# Antibody Fv substitutions against UPF0235 protein D7H79_02875

The target is the archaeal UPF0235 protein D7H79_02875: MTSNTMRPREVQMEPEWVRESEGDTFVEVDIQPGSKRSEILGFEPWRKRLKIAVRSPPVDGAANVEVIELMAEEIGIKKADVSIVTGQSRRWKTVKLRGDYVNTIRNFAED

Starting Fv, with heavy (HC) and light (LC) chains each numbered sequentially: VH: QVQLVQSGAEVKKPGASVKVSCKAFGYTFTWYDIHWVRQAPGQGLEWVGMIYRKSGSTNYAQKFQGRVTMTRDTSISTAYMELSRLRSDDTAVYYCARDTFYPNYFVIWGQGTMVTVSS VL: DIQMTQSPSSVSASVGDRVTIACRASESIIEDLNWYQQRPGKAPQLLIYAADILQSGVPSRFSGSGSGTDFTLTINSLQPEDFATYYCQQELRGPPTFGGGTKLEIK

Predicted starting complex, target first:
């Protein structure tokens, strides 16, 4: 989680909710639990993360499965190419996509 | 060290305008949003608005729409808040605050600028 | 706008006491609640974010709890430096809104 520590500030990068690194895409997401269905809600500048509705509590492995399945479907890639790299038991998660999908992800936000 | 330094106290008459500055030190100014929060004497905290880090667009609390303008000069790492058509109930300490990228909590605050509006 | 209501508005307590301050949101804010401490004449300082995560450097006698609409700040073993006003603030969506504050006075 990116709470109080972030690894030492020596990793000084401009914060971005979607970025490419070494050919892969990293997306910062915010989980909205208790929804009737899984869906991408978009990027609101206030939240500064891609908002994703899920049915399950965000600390639950089922929520992570919902996120992976939803992202894979919306982007049109295999589930095996989507992973949760941080925040597996937290509402704030970092999702990794194998491949460069930065522009595709930005389109979900319409910025 | 990260800090926000605000301009000094102001005394204004009703109907005038005030412009408060907030200079940032110790971090890359355009990486984080700047918010403005005010506090009338003996009262609680009230969000006034913000200026977004990248676009420089603004978002104002509805009660200040039409009277507040938030700007910045990125070349000197400084944010500004201008409040026009001042009334006595605008008397308050005005704080600038930097959020984190997300969530929107205010970890770095300026020292505050007292704006007194009196006839 | 999401309205935040704090209770009590003030409390007097002795050093060593356990103090609990409540914050209620007008609608569910999930866990998107922050707590600030404001000492007289000073800017607010972040204590707790995400309802229960202590900001770096905050003493462990402070704790937060709650989700949905009902939240609590607890100070275990009150210290003289804890004399201050405490504010909750929601960040579920803009505009961010603050509770009215709870003034903690040391007897």
């Amino acid at each position: 989680m990116t709470s109080n520590t972030m690894r030492p500030r020596e990793v000084q990068m401009e914060p971005e909710w979607v970025r490419e690194s070494e050919g892969d895409t990293f997306v910062e997401v915010d989980i909205q639990p208790g929804s009737k269905r899984s869906e991408i809600l978009g990027f609101e500048p206030w939240r500064k993360r891609l908002k994703i509705a899920v049915r399950s509590p965000p600390v639950d492995g089922a929520a992570n499965v919902e996120v992976i399945e939803l992202m894979a479907e919306e982007i049109g890639i295999k589930k095996a190419d989507v992973s949760i790299v941080t925040g597996q038991s937290r509402r704030w998660k970092t999702v990794k996509l194998r491949g460069d999908y930065v522009n595709t992800i930005r389109n979900f936000a319409e910025d | 060290q990260v800090q926000l330094v605000q301009s000094g106290a102001e005394v204004k008459k009703p109907g005038a305008s005030v412009k408060v500055s907030c200079k940032a030190f110790g971090y890359t100014f355009t990486w984080y949003d700047i918010h403005w929060v005010r506090q009338a004497p003996g009262q609680g905290l009230e969000w006034v608005g913000m200026i977004y880090r990248k676009s420089g667009s603004t978002n104002y609390a509805q009660k200040f729409q039409g009277r507040v303008t938030m700007t910045r000069d990125t070349s000197i790492s400084t944010a500004y808040m201008e409040l026009s058509r001042l009334r006595s109930d605008d008397t308050a300490v005005y704080y600038c605050a930097r959020d984190t990228f997300y969530p929107n909590y205010f970890v770095i605050w300026g020292q505050g600028t007292m704006v007194t509006v009196s006839s | 706008d999401i309205q935040m209501t704090q209770s009590p508005s003030s409390v007097s307590a002795s050093v060593g006491d356990r103090v609990t301050i409540a914050c209620r949101a007008s609608e569910s804010i999930i866990e998107d609640l922050n707590w600030y401490q404001q000492r007289p004449g000073k800017a607010p300082q972040l204590l707790i974010y995400a309802a229960d995560i202590l900001q770096s450097g905050v003493p462990s006698r402070f704790s937060g709890s709650g989700s949905g609409t009902d939240f609590t700040l607890t100070i275990n073993s009150l210290q003289p430096e804890d004399f201050a006003t405490y504010y909750c603030q929601q960040e579920l969506r803009g505009p961010p809104t603050f509770g009215g504050g709870t003034k903690l006075e040391i007897k």

All structures and binding outcomes here come from computational prediction, not from measurement.

1. LC D32Q replaces a CDR-L1 aspartate that forms salt bridges with target R47 and R91. Predicted binding is reduced relative to the starting Fv, which remains the current lead. The mutant cannot be placed on the target with confidence, so its contacts are unknown. Glutamine is polar but neutral, which suggests that the negative charge matters beside these arginines.

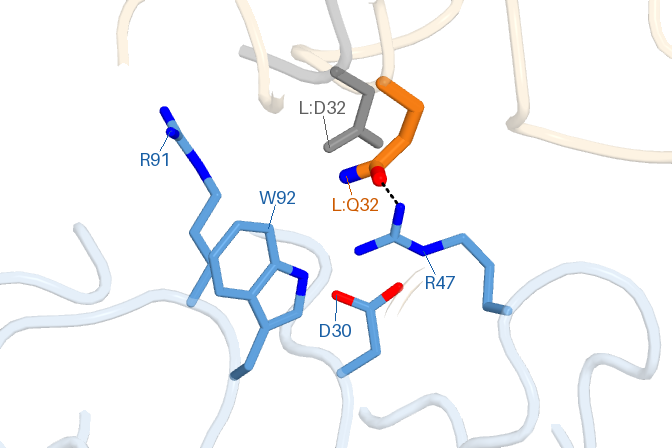
LC D32Q, with the old side chain in gray, the new one in orange, and target D30, R47, R91 and W92 in blue. Throughout, dashed lines are the polar contacts of just the one model drawn; the text follows the consensus of the predictions, so the two can differ.

2. HC N104Y changes a CDR-H3 asparagine that rests against target W46 and hydrogen-bonds to both the W46 backbone and target K48. The calculation disfavors the substitution, and no reliable binding geometry emerges. A tyrosine ring is probably too large to reproduce the close polar contacts of the small amide.

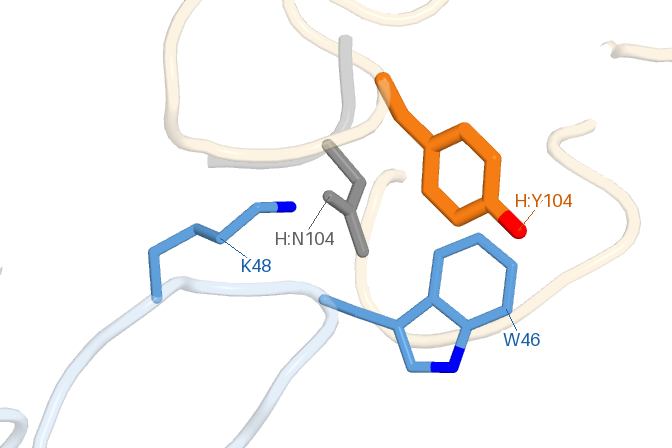
HC N104Y beside target W46 and K48.

3. HC W31H alters the CDR-H1 tryptophan that lies along a target loop at Q12, M13, E14 and P15. Predicted affinity decreases. The modelled complex is too uncertain to show what histidine touches, but its smaller, more polar ring would be expected to cover less of this stretch than the indole does.

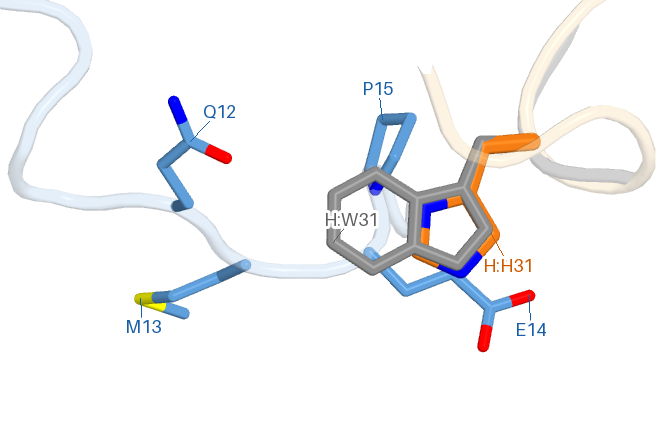
HC W31H laid onto the earlier design's pose, with target Q12, M13, E14 and P15.

4. HC W31R puts arginine in place of the same tryptophan, which spans target Q12 to P15. Predicted binding is reduced, and the position of the Fv is left unresolved. Arginine has reach but is flexible and charged. Taken with the histidine result, this points to a need for a broad, largely nonpolar face.

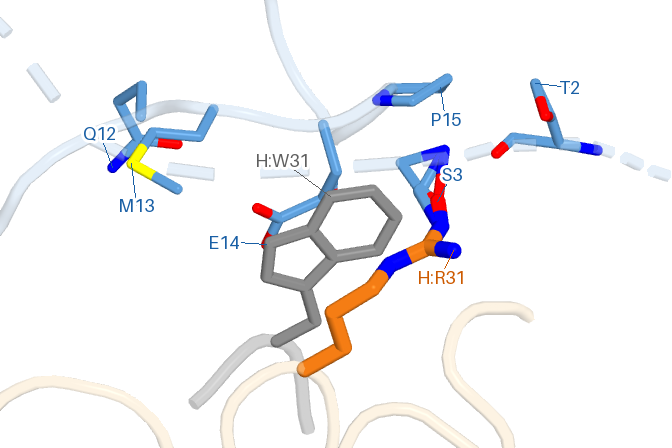
HC W31R with target T2, S3 and Q12 through P15.

5. LC I30Y exchanges a CDR-L1 isoleucine that sits against target R91. Predicted binding is improved, and this mutant becomes the current lead. The tyrosine keeps the R91 contact and also reaches target P33, while HC M50 loses contact with target W46. Aromatic rings pack well against both proline and arginine, so the wider coverage plausibly accounts for the gain.

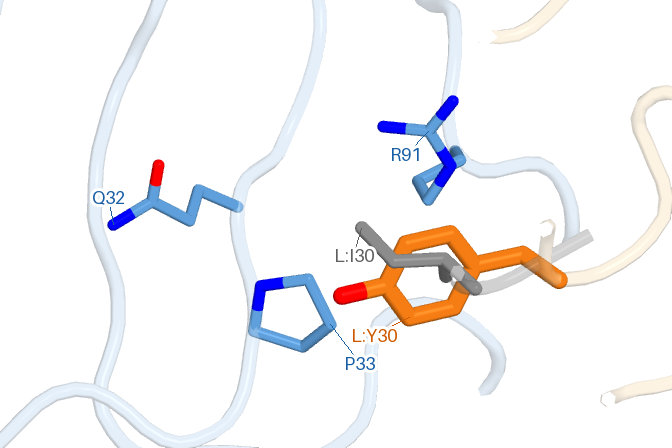
LC I30Y near target Q32, P33 and R91.

6. HC Y32A/LC D32Y changes a CDR-H1 tyrosine that touches target P15, together with the CDR-L1 aspartate paired with target R47 and R91. Predicted affinity decreases sharply. HC A32 has no stable contact, while LC Y32 hydrogen-bonds to target D30 and lies against target R47, R91 and W92. Elsewhere, HC M50 regains target W46 and LC E31 meets target R91. These additions apparently cannot make up for the lost salt bridges and proline packing, although the cost cannot be divided between the substitutions.

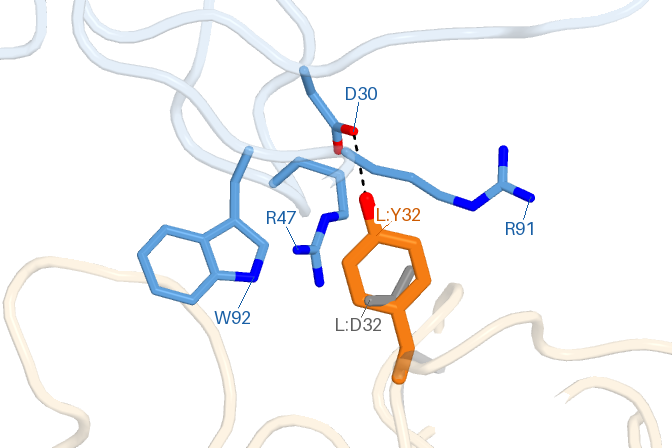
LC D32Y among target D30, R47, R91 and W92.

7. HC P103L/N104M alters adjacent CDR-H3 residues: the proline contacts target W92, and the asparagine packs against target W46 and hydrogen-bonds to its backbone. The pair is disfavored by the calculation. Both new side chains still touch their respective tryptophans, but the hydrogen bond is gone. Target W46 also loses its contacts with HC H35 and LC E91 while gaining HC W47 and M50, and HC Y102 trades packing against target R49 for a backbone hydrogen bond. Poorer polar anchoring of W46 is one possible cause, and a looser loop without proline is another.

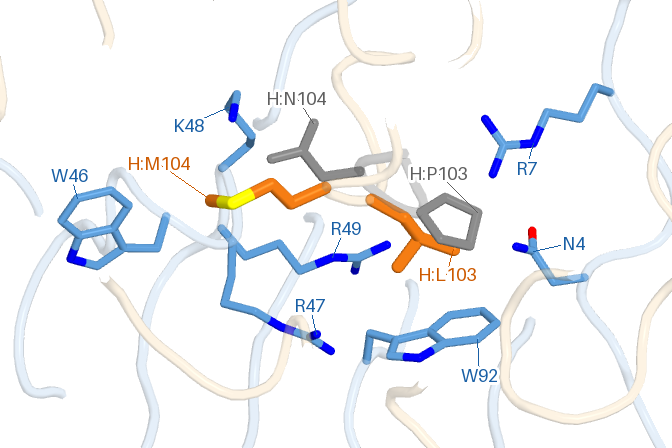
HC P103L/N104M with target W46, R47, K48, R49 and W92.

8. LC D52W replaces the CDR-L2 aspartate that forms a salt bridge with target R90. Predicted binding is reduced. The tryptophan finds no lasting partner on the target. Around target W46, HC W47 and M50 come into contact and the backbone hydrogen bond from LC E91 disappears. The simplest reading is that a useful charge pair has been given up for bulk that covers nothing.

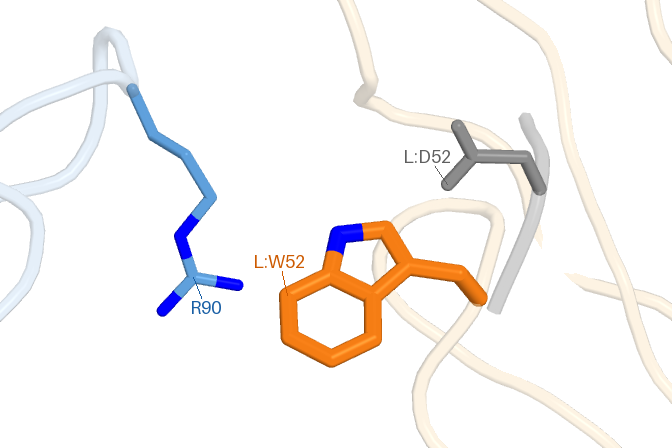
LC D52W next to target R90.

9. HC W31R is now made in the current lead carrying LC I30Y, where the tryptophan still covers target Q12 through P15. The calculation strongly disfavors it and yields no trustworthy arrangement of the complex. The added light-chain packing does not appear to make this indole dispensable.

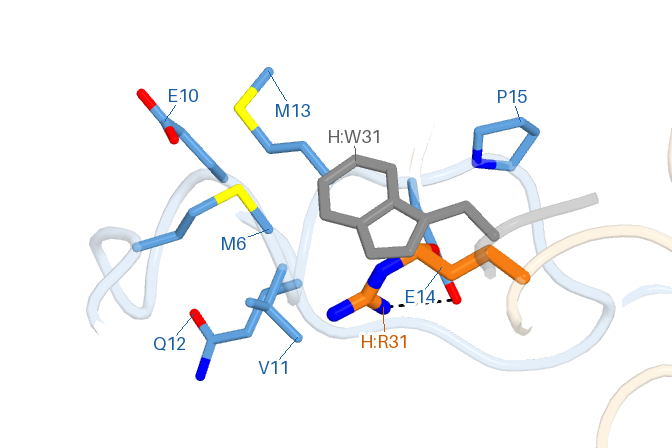
HC W31R with target M6 and E10 through P15.

10. HC F101T changes a CDR-H3 phenylalanine that nestles against target P15, E16, W17 and K48. Predicted affinity decreases. Threonine retains P15 and K48 but no longer reaches E16 or W17, so the short side chain probably leaves part of the ring's space unfilled.

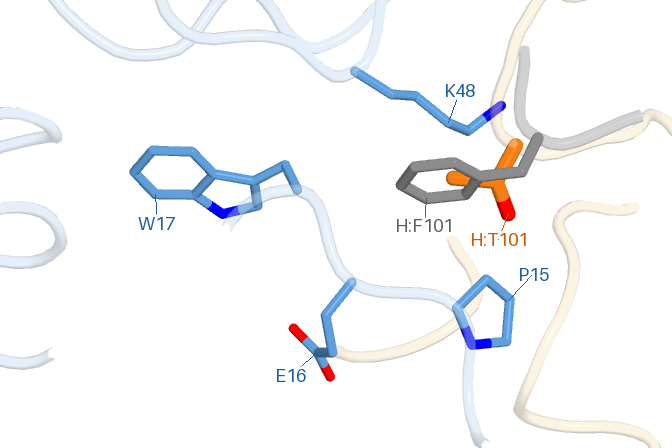
HC F101T beside target P15, E16, W17 and K48.

11. HC F101R substitutes arginine for that phenylalanine, in its site among target P15, E16, W17 and K48. Predicted binding is greatly reduced, with no dependable pose from which to read contacts. Placing a positive charge near target K48, in a space that suits a nonpolar ring, may explain why arginine costs more than threonine.

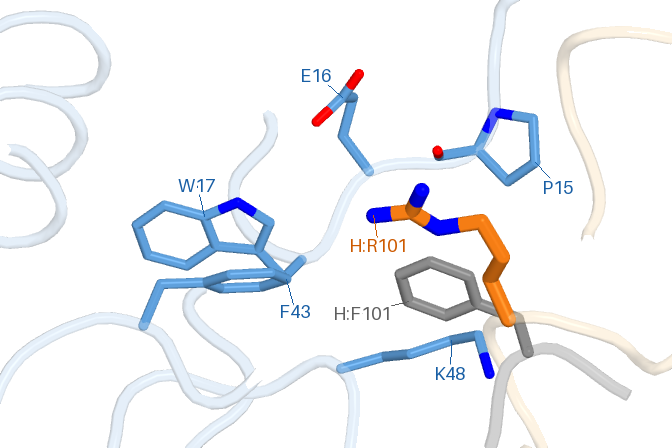
HC F101R with target P15, E16, W17, F43 and K48.

12. LC A50Y enlarges a CDR-L2 alanine that lies against target W92. This mutant is disfavored by the calculation. Tyrosine keeps that contact, hydrogen-bonds to the W92 backbone and also touches target R90. Across the interface, however, HC R53 loses its hydrogen bond to the target P15 backbone and its salt bridge with target E16. The larger residue may shift the whole Fv, gaining local contacts at the expense of distant ones.

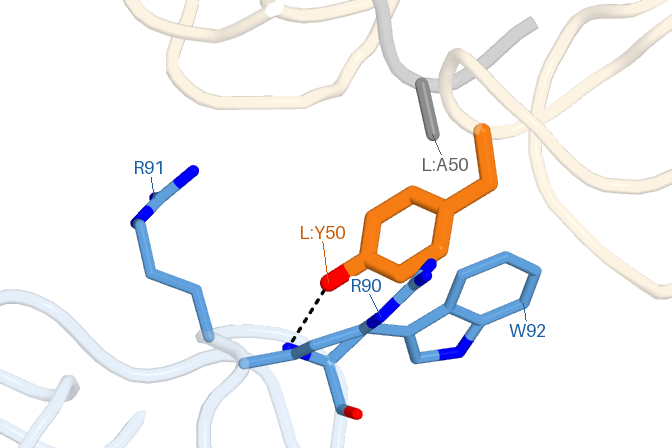
LC A50Y near target R90, R91 and W92.

13. LC I53Q/R93W changes a CDR-L2 isoleucine in contact with target R90 and a CDR-L3 arginine that only grazes target W46. Predicted affinity decreases substantially. The mutant has no well-defined placement, so contacts cannot explain the result, and either substitution or both could be responsible.

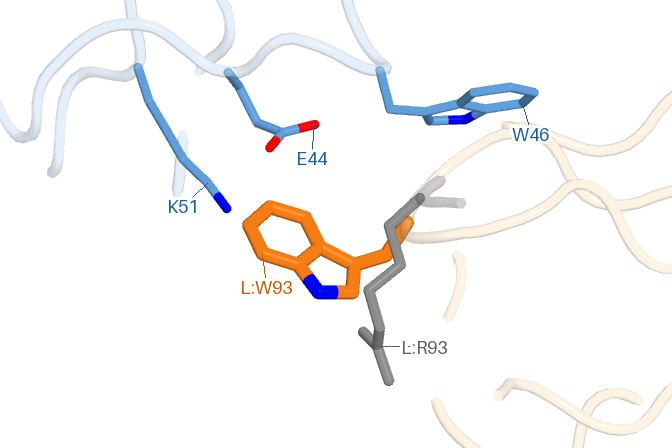
LC R93W laid onto the earlier design's pose, with target E44, W46 and K51.

14. HC Y52L replaces a CDR-H2 tyrosine that makes only marginal contact with target P45 in the current lead. Predicted binding is reduced. Leucine does not consistently touch the target, and HC P103 loses its contact with target W92. The tyrosine may help position the neighboring loops, a role that its slight direct contact would not reveal.

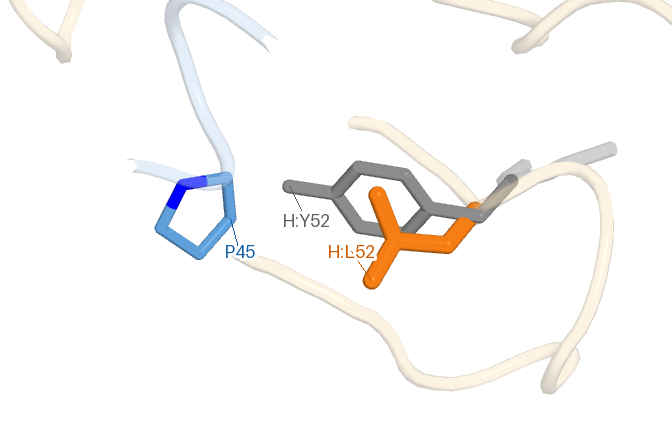
HC Y52L beside target P45.

15. LC P96A changes a CDR-L3 proline that rests against target W46. Predicted affinity increases, and the substitution joins LC I30Y in the current lead. Alanine still touches W46, which now also meets the framework residue HC W47, and LC A50 gains a backbone hydrogen bond with target R90. Removing the proline ring may let the target tryptophan settle more comfortably between the two chains.

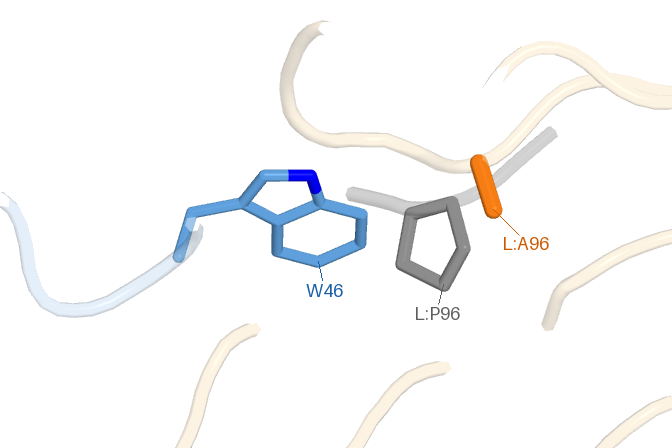
LC P96A next to target W46.

16. HC F101V puts valine in place of the CDR-H3 phenylalanine, which in the current lead contacts target P15, E16 and W17. The calculation disfavors the change. Like threonine, valine touches target P15 and K48 but misses E16 and W17; elsewhere, HC M50 returns to target W46. Nonpolar character alone therefore seems insufficient without the reach and flat shape of the ring.

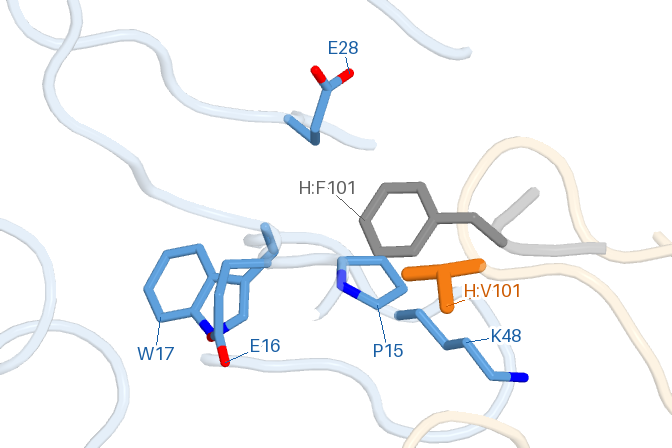
HC F101V with target P15, E16, W17, E28 and K48.

17. HC D33K reverses the charge of a CDR-H1 aspartate that pairs with target K48. Predicted binding is reduced by a wide margin, and the complex cannot be modelled reliably. The likely reason is that an attractive salt bridge gives way to repulsion between two lysines.

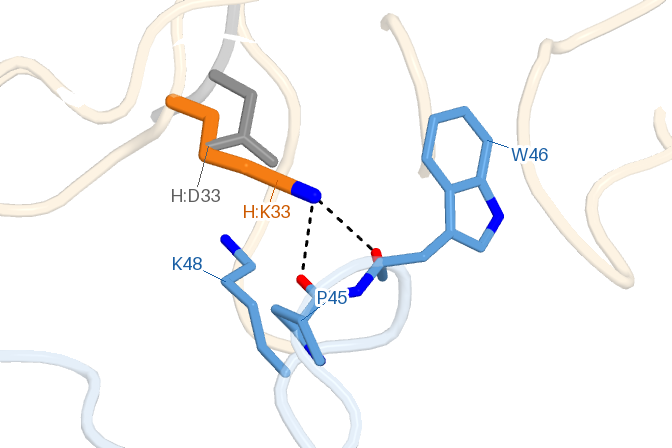
HC D33K near target P45, W46 and K48.

18. LC E91N/G94P alters two CDR-L3 residues: a glutamate that makes backbone hydrogen bonds with target W46 and R47, and a glycine that just brushes target W46. The pair is favored by the calculation and is carried into the current lead. Asparagine preserves the backbone bonds, and proline packs against W46. New contacts form between LC Y30 and target P58, LC E31 and target R90, and LC L92 and target R91, while LC D32 loses its salt bridge with R91. Proline may both add packing and stiffen the loop, but neither substitution is tested alone, so the gain belongs to the pair.

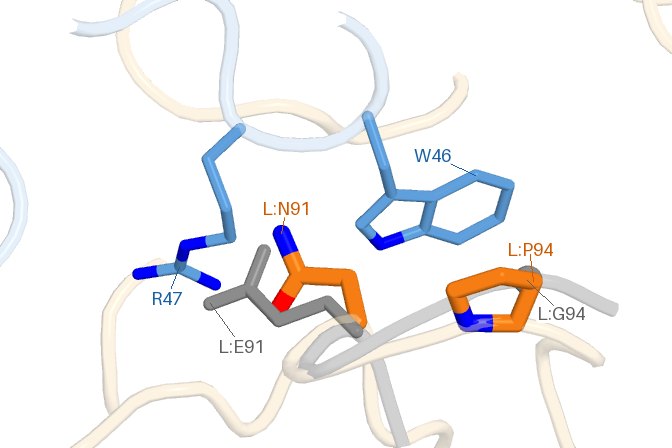
LC E91N/G94P with target W46 and R47.

The best design overall carries LC I30Y/E91N/G94P/P96A on an unchanged heavy chain. Its predicted binding is greatly improved over the starting Fv, and its interface is modelled with moderate confidence.

Final sequence: VH: QVQLVQSGAEVKKPGASVKVSCKAFGYTFTWYDIHWVRQAPGQGLEWVGMIYRKSGSTNYAQKFQGRVTMTRDTSISTAYMELSRLRSDDTAVYYCARDTFYPNYFVIWGQGTMVTVSS VL: DIQMTQSPSSVSASVGDRVTIACRASESIYEDLNWYQQRPGKAPQLLIYAADILQSGVPSRFSGSGSGTDFTLTINSLQPEDFATYYCQQNLRPPATFGGGTKLEIK

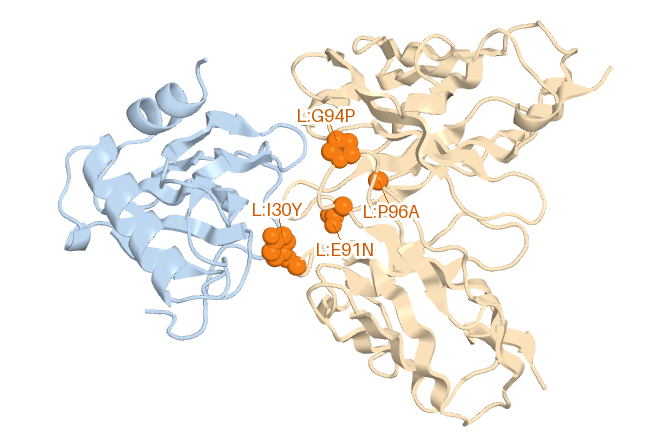
The whole final complex, with the target in pale blue, the binder in pale orange and the side chains that differ from the start as orange spheres.

The predictions favor a binder that surrounds target W46 with both chains. HC H35 and W47 and LC P94 and A96 pack around this tryptophan, while HC N104 and LC N91 hold it through hydrogen bonds involving backbone atoms. The preferred combination is asparagine at HC 104, a small side chain at LC 96, and LC N91 together with P94.

Aromatic side chains are favored on either side of that center: HC W31 along target Q12 to P15, HC F101 against target P15 to W17, and LC Y30 against target P33, P58 and R91. Tyrosine is also preferred to leucine at HC 52, near target P45. The target's basic residues are met by aspartates, with HC D33 and D99 at K48, LC D32 at R47 and LC D52 at R90. HC R53 and K54 supply the opposite charge for target E14, although they and HC D99 are not tested by substitution.

The calculations argue against shrinking HC W31 or F101, placing a positive charge at HC 31, 33 or 101, giving up the aspartates at LC 32 and 52, or crowding LC 50 with a large ring. Extra local contacts do not by themselves improve predicted binding, so each substitution is best judged by what happens across the whole interface.